The target was the DUF4351 domain-containing protein of Fimbriiglobus ruber.

Target sequence: MEMTESQVVNEWISRGEARGRLVGRRQSLLRLLTKRFSGAVPDEVVRFINEQESPEVLDHWFDAAVEVYTFPQFLAVLKM

Starting antibody Fv, numbered sequentially along each chain: VH: EVQLVQSGAEVKKPGESLKISCKGSGYTFALYQMHWVRQAPGQRLEWMGSIYEPIGFTAYNQKFKDRFVFSLDTSVSTAYLQISSLKAEDTAVYYCARYDPAGLDYWGQGTTVTVSS VL: DIQMTQSPSSVSASVGDRVTITCSASQGVGRGVNWYQQKPGKAPKLLIYHASSLLSGVPSRFSGSGSGTDFTLTISSLQPEDFATYYCQYAGYFPFTFGGGTKLEIK

Every structure and outcome described here was computed, and none was measured.

The first variant combined heavy-chain Gly56→Ser and Pro101→Lys, and computed binding went up. The lysine still lay against target Gln73, although the proline's backbone hydrogen bond to it disappeared. The serine grazed target Arg47 as well as Glu44, and neighbouring heavy-chain Ile55 gained a backbone hydrogen bond to that arginine. The new bond may have helped, but neither substitution could be credited alone. This variant became the parent, the design on which further substitutions were made.

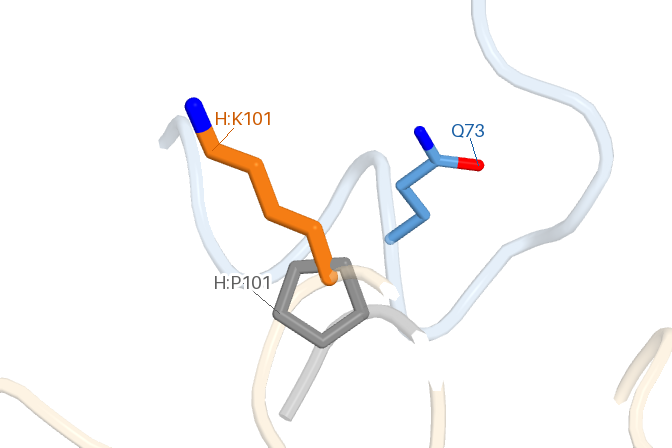
Heavy-chain Pro101→Lys beside target Gln73, with the old side chain gray, the new one orange and the target blue. In every panel, a dashed line is a polar contact in that particular model; a bond that most other predictions lack is treated as absent in the text.

Heavy-chain Tyr52→Arg and Ile55→Val, together with light-chain Phe94→Trp, gave a large predicted loss. In the parent, all three residues touched target Leu75, within a hydrophobic surface that included Phe48, Phe71 and Leu78. The variant could not be placed reliably, but adding charge and resizing side chains plausibly spoiled that fit.

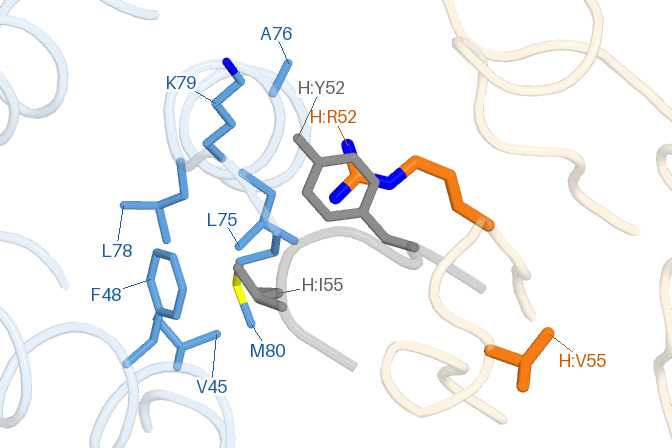
Heavy-chain Tyr52→Arg and Ile55→Val near target Phe48, Leu75 and Leu78.

With heavy-chain Leu31→Tyr and Phe57→Leu and light-chain His50→Trp, computed binding fell sharply. The phenylalanine had covered target Pro42, Glu44 and Leu75, while the histidine had met target Tyr69 and hydrogen-bonded to Gln73. Leucine may have covered too little, or tryptophan crowded its site, though no dependable structure emerged to show either.

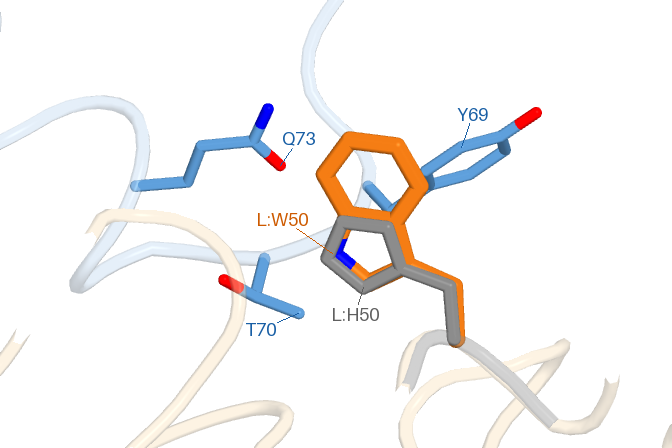
Light-chain His50→Trp, superimposed on the parent's pose, near target Tyr69 and Gln73.

Heavy-chain Pro54→Val, Tyr99→Asp and Lys101→Asp also produced a large predicted loss. The proline had rested on target Lys79 and the lysine on Gln73. The tyrosine had packed against target Pro72 and Gln73, with hydrogen bonds to Thr70 and the Gln73 backbone. The new pose was uncertain, but short, charged aspartates seemed unlikely to reproduce this packing.

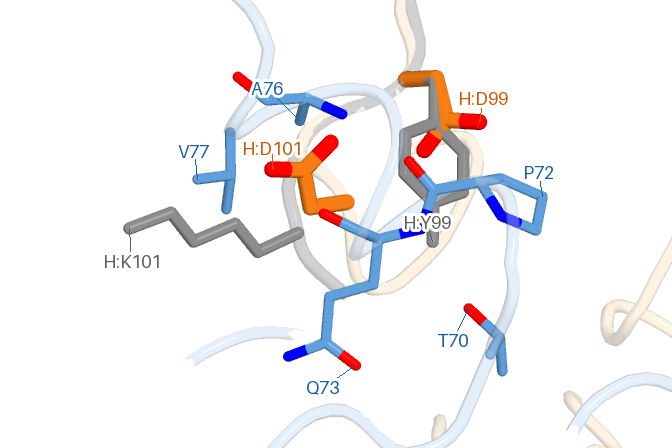
Heavy-chain Tyr99→Asp and Lys101→Asp, superimposed on the parent's pose, near target Thr70, Pro72 and Gln73.

Pairing heavy-chain Phe57→His with light-chain Tyr93→Ala sent computed binding far down. Alanine removed a side chain that had touched target Gly39 and Phe71 and bonded to the Ala40 backbone, while histidine made the ring facing target Pro42 and Leu75 more polar. Either could have been costly, and the model was too uncertain to distinguish them.

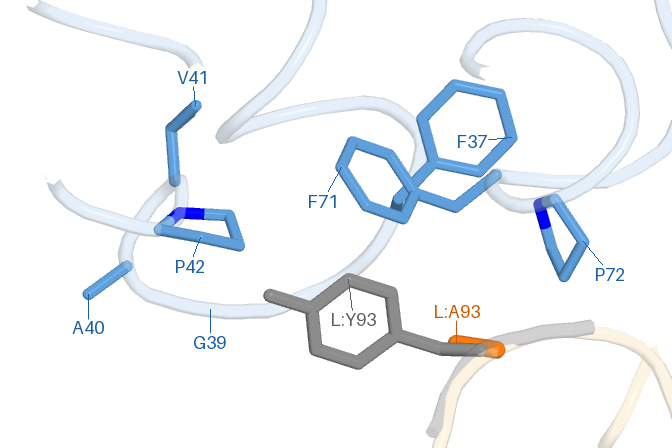
Light-chain Tyr93→Ala near target Gly39, Ala40 and Phe71.

Heavy-chain Tyr32→His with light-chain Tyr93→Asn brought a predicted gain. The asparagine kept contact with target Phe71 and hydrogen-bonded to the backbone of Phe37 instead of Ala40, suggesting that a small amide could serve where a ring had been. Heavy-chain position 32 made no lasting contact in either form. At target Gln73, heavy-chain Lys101 gained a backbone hydrogen bond while light-chain His50 lost its bond. Both substitutions were carried forward.

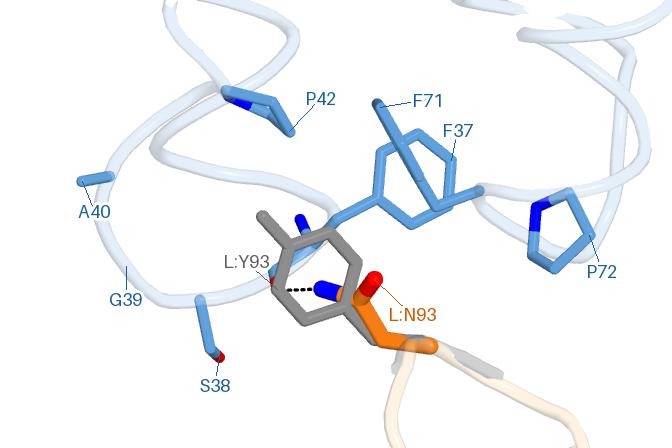
Light-chain Tyr93→Asn near target Phe37, Ala40 and Phe71.

When heavy-chain Pro54→Val and Phe57→Tyr were combined with light-chain Ser52→Thr, computed binding went up again. The valine retained contact with target Lys79, and the tyrosine with Pro42, Glu44 and Leu75; the threonine had no steady partner. Light-chain Arg31 now met target Tyr69, and light-chain His50 recovered its bond to target Gln73. Heavy-chain Tyr52 left target Ala76 and bonded to the Leu75 backbone, while heavy-chain Gln33 lost its packing on that leucine. These scattered adjustments pointed to no single cause. The variant became the new parent.

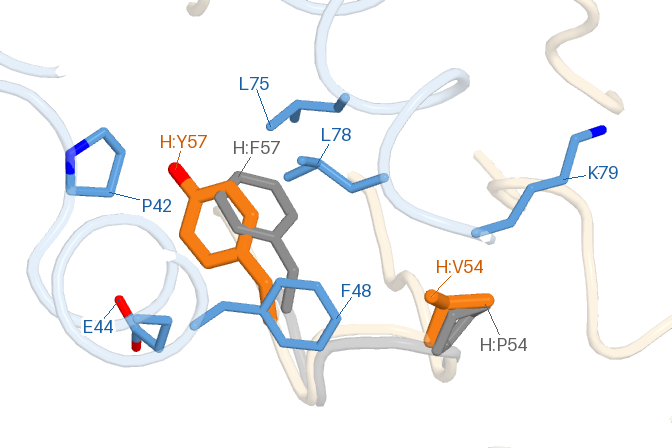
Heavy-chain Phe57→Tyr and Pro54→Val near target Pro42, Glu44, Leu75 and Lys79.

Heavy-chain Ile55→Tyr and light-chain Phe94→Val led to a large predicted loss. The isoleucine had fitted against target Phe48 and Leu78, and the phenylalanine against Pro72 and Leu75. No trustworthy pose was obtained, but tyrosine may have been too bulky for the first site, or valine too short for the second.

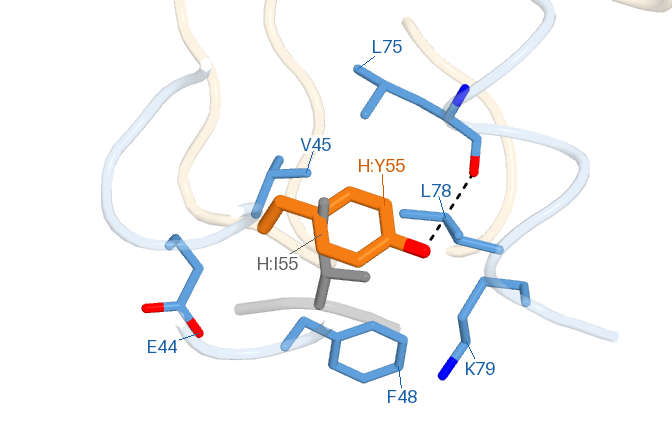
Heavy-chain Ile55→Tyr near target Phe48 and Leu78.

After heavy-chain Val54→Glu and light-chain Asn93→Trp, computed binding dropped steeply. The glutamate still touched target Lys79 and added packing and a hydrogen bond at Met80. The tryptophan lay against target Phe37, Gly39 and Phe71 but lacked the asparagine's bond to the backbone. Heavy-chain Leu31 also lost contact with target Lys79, and heavy-chain Tyr52 switched its bond from target Leu75 to Leu78. Losing the asparagine's bond may have mattered, although the contacts did not explain so large a fall.

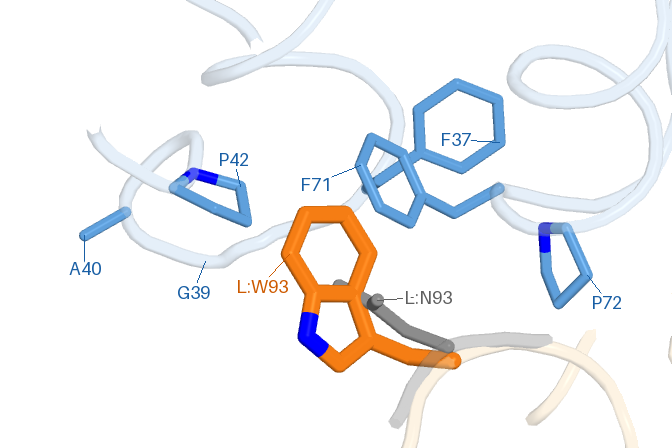
Light-chain Asn93→Trp near target Phe37, Gly39 and Phe71.

Heavy-chain Ser56→Thr, Tyr99→His and Lys101→Arg lowered computed binding. The histidine kept contact with target Pro72 but lost the tyrosine's packing and hydrogen bond at Gln73, probably for lack of reach. The threonine and arginine, like their predecessors, only skimmed the target.

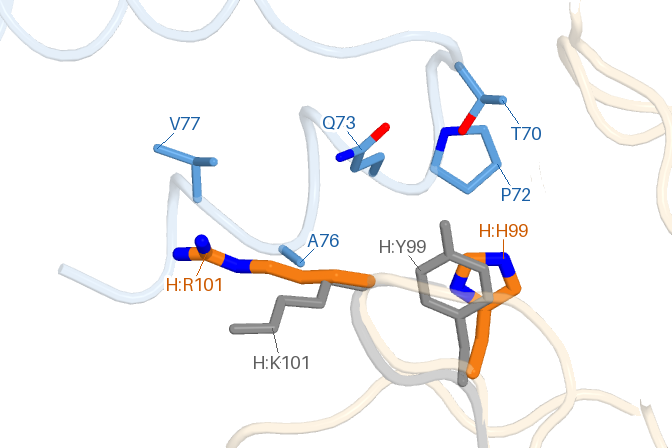
Heavy-chain Tyr99→His and Lys101→Arg near target Pro72, Gln73 and Ala76.

The variant bearing heavy-chain Tyr52→Glu and Lys101→Tyr showed a large predicted loss, and the antibody sat differently. The glutamate formed a salt bridge with target Arg36, replacing the old contacts with Leu75. The new tyrosine lay against target Ala40, Pro42 and Phe71, whereas the lysine had grazed Gln73. These contacts belonged to another pose and apparently did not compensate for leaving the original one.

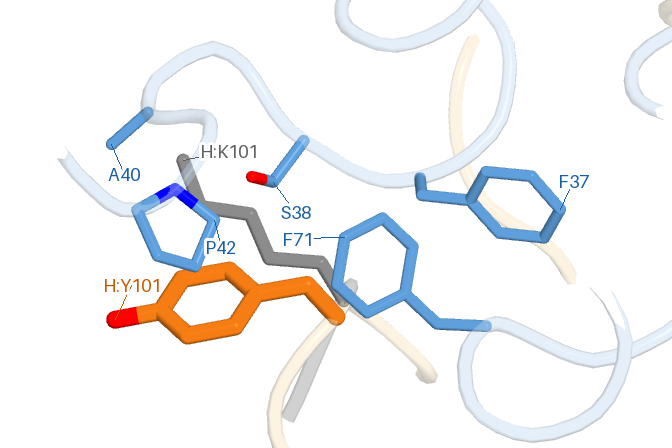
Heavy-chain Lys101→Tyr near target Phe37, Pro42 and Phe71, with the parent superimposed on the new pose.

With heavy-chain Tyr57→Arg and light-chain Gly92→Pro, computed binding went far down. Arginine removed the ring over target Pro42 and Leu75, and the nearby negative charge of Glu44 evidently offered no rescue. The glycine had shared a backbone-to-backbone hydrogen bond with target Phe71, which proline, being rigid and lacking an amide hydrogen, could have disrupted. Without a reliable pose, both explanations remained tentative.

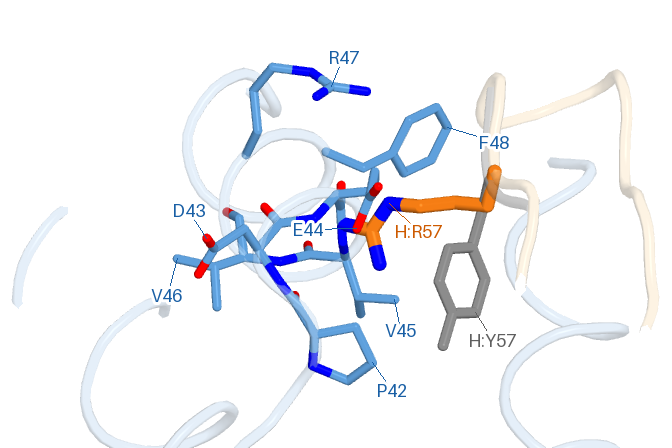
Heavy-chain Tyr57→Arg, superimposed on the parent's pose, near target Pro42 and Glu44.

Heavy-chain Ile55→Leu and Tyr57→Asn, made alongside light-chain His50→Leu, caused a large predicted loss. The antibody was repositioned: the heavy-chain pair left the surface around target Pro42, Phe48 and Leu78 for the region of Val68 and Tyr69, while the light-chain leucine settled on target Phe71, Pro72 and Leu75. The parent's side chains may have been needed to hold its orientation.

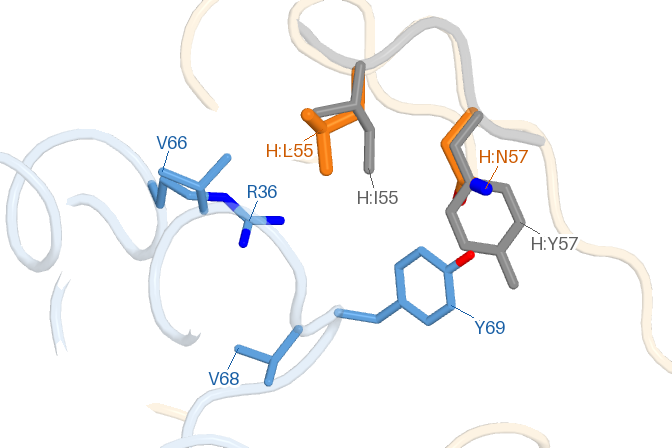
Heavy-chain Ile55→Leu and Tyr57→Asn near target Arg36, Val68 and Tyr69, with the parent superimposed on the new pose.

Heavy-chain Leu31→Tyr and Lys101→Arg left computed binding essentially unchanged, and the parent was kept. The tyrosine touched target Lys79 more lightly than the leucine had, and the arginine merely brushed target Gln73 and Ala76. Both substitutions had appeared in earlier losing variants, so their companions there became the likelier causes.

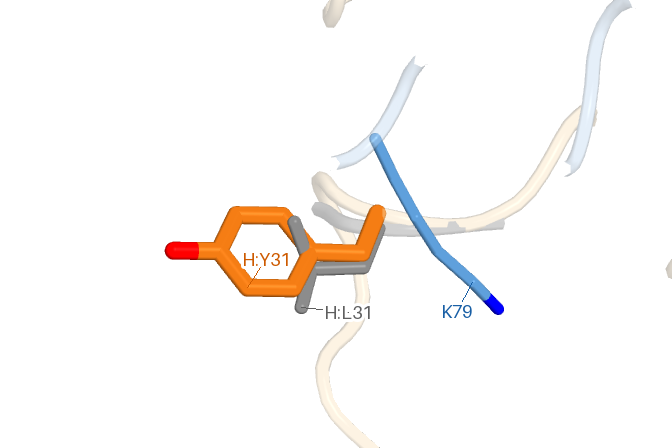
Heavy-chain Leu31→Tyr beside target Lys79.

Combining heavy-chain Leu31→Lys and Tyr52→Arg with light-chain Phe94→Tyr gave a large predicted loss. The arginine kept the hydrogen bond to the target Leu75 backbone but packed against Lys79 instead. The new lysine also lay there, so like charges may have repelled. The light-chain tyrosine preserved contact with target Pro72 and Leu75. Elsewhere, heavy-chain Tyr99 lost its bond to target Gln73, and light-chain Arg31 parted from target Tyr69.

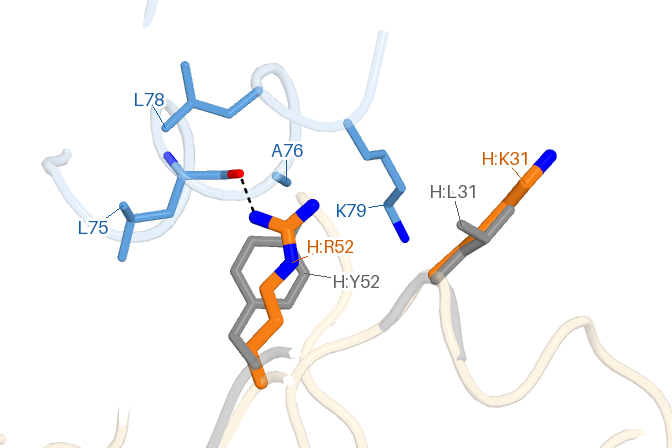
Heavy-chain Tyr52→Arg and Leu31→Lys near target Leu75 and Lys79.

The best design overall was therefore the seventh variant, carrying heavy-chain Tyr32→His, Pro54→Val, Gly56→Ser, Phe57→Tyr and Pro101→Lys, with light-chain Ser52→Thr and Tyr93→Asn. It represented a large predicted gain over the start, and its interface was modelled with moderate confidence.

Final sequence: VH: EVQLVQSGAEVKKPGESLKISCKGSGYTFALHQMHWVRQAPGQRLEWMGSIYEVISYTAYNQKFKDRFVFSLDTSVSTAYLQISSLKAEDTAVYYCARYDKAGLDYWGQGTTVTVSS VL: DIQMTQSPSSVSASVGDRVTITCSASQGVGRGVNWYQQKPGKAPKLLIYHATSLLSGVPSRFSGSGSGTDFTLTISSLQPEDFATYYCQYAGNFPFTFGGGTKLEIK

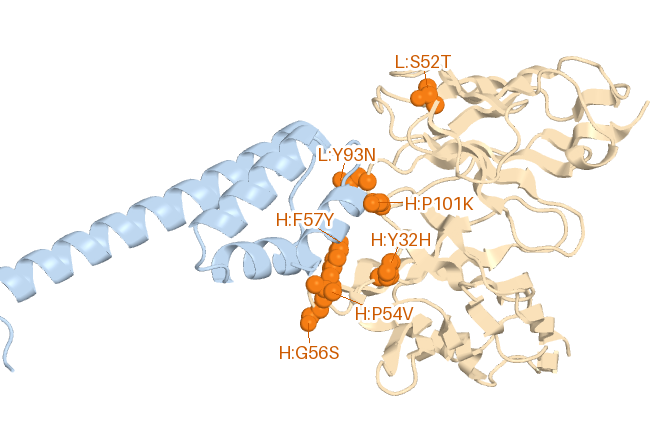
The final complex, with the target pale blue, the antibody pale orange and side chains that differ from the start as orange spheres.

Taken together, the predictions favored uncharged, closely fitting side chains over the target's hydrophobic surface. Heavy-chain Tyr52 and Tyr57 and light-chain Phe94 and Phe96 supplied rings around target Pro42, Pro72 and Leu75, while branched heavy-chain Ile55 met target Phe48 and Leu78. Hydrogen bonds to the target backbone came from heavy-chain Gln33, Tyr52 and Tyr99 and light-chain Gly92 and Asn93, and light-chain His50 offered a polar ring to target Tyr69 and Gln73. At light-chain position 93, the favored residues were those that bonded to the backbone, whereas heavy-chain positions 31 and 101 tolerated some variation.

Because substitutions always came in groups, these preferences remained inferences. The predictions disfavored variants that put charge at heavy-chain positions 52, 54, 57 or 99, reshaped heavy-chain Ile55 or light-chain Phe94, placed proline at light-chain position 92, or gave heavy-chain position 57 a side chain smaller than phenylalanine.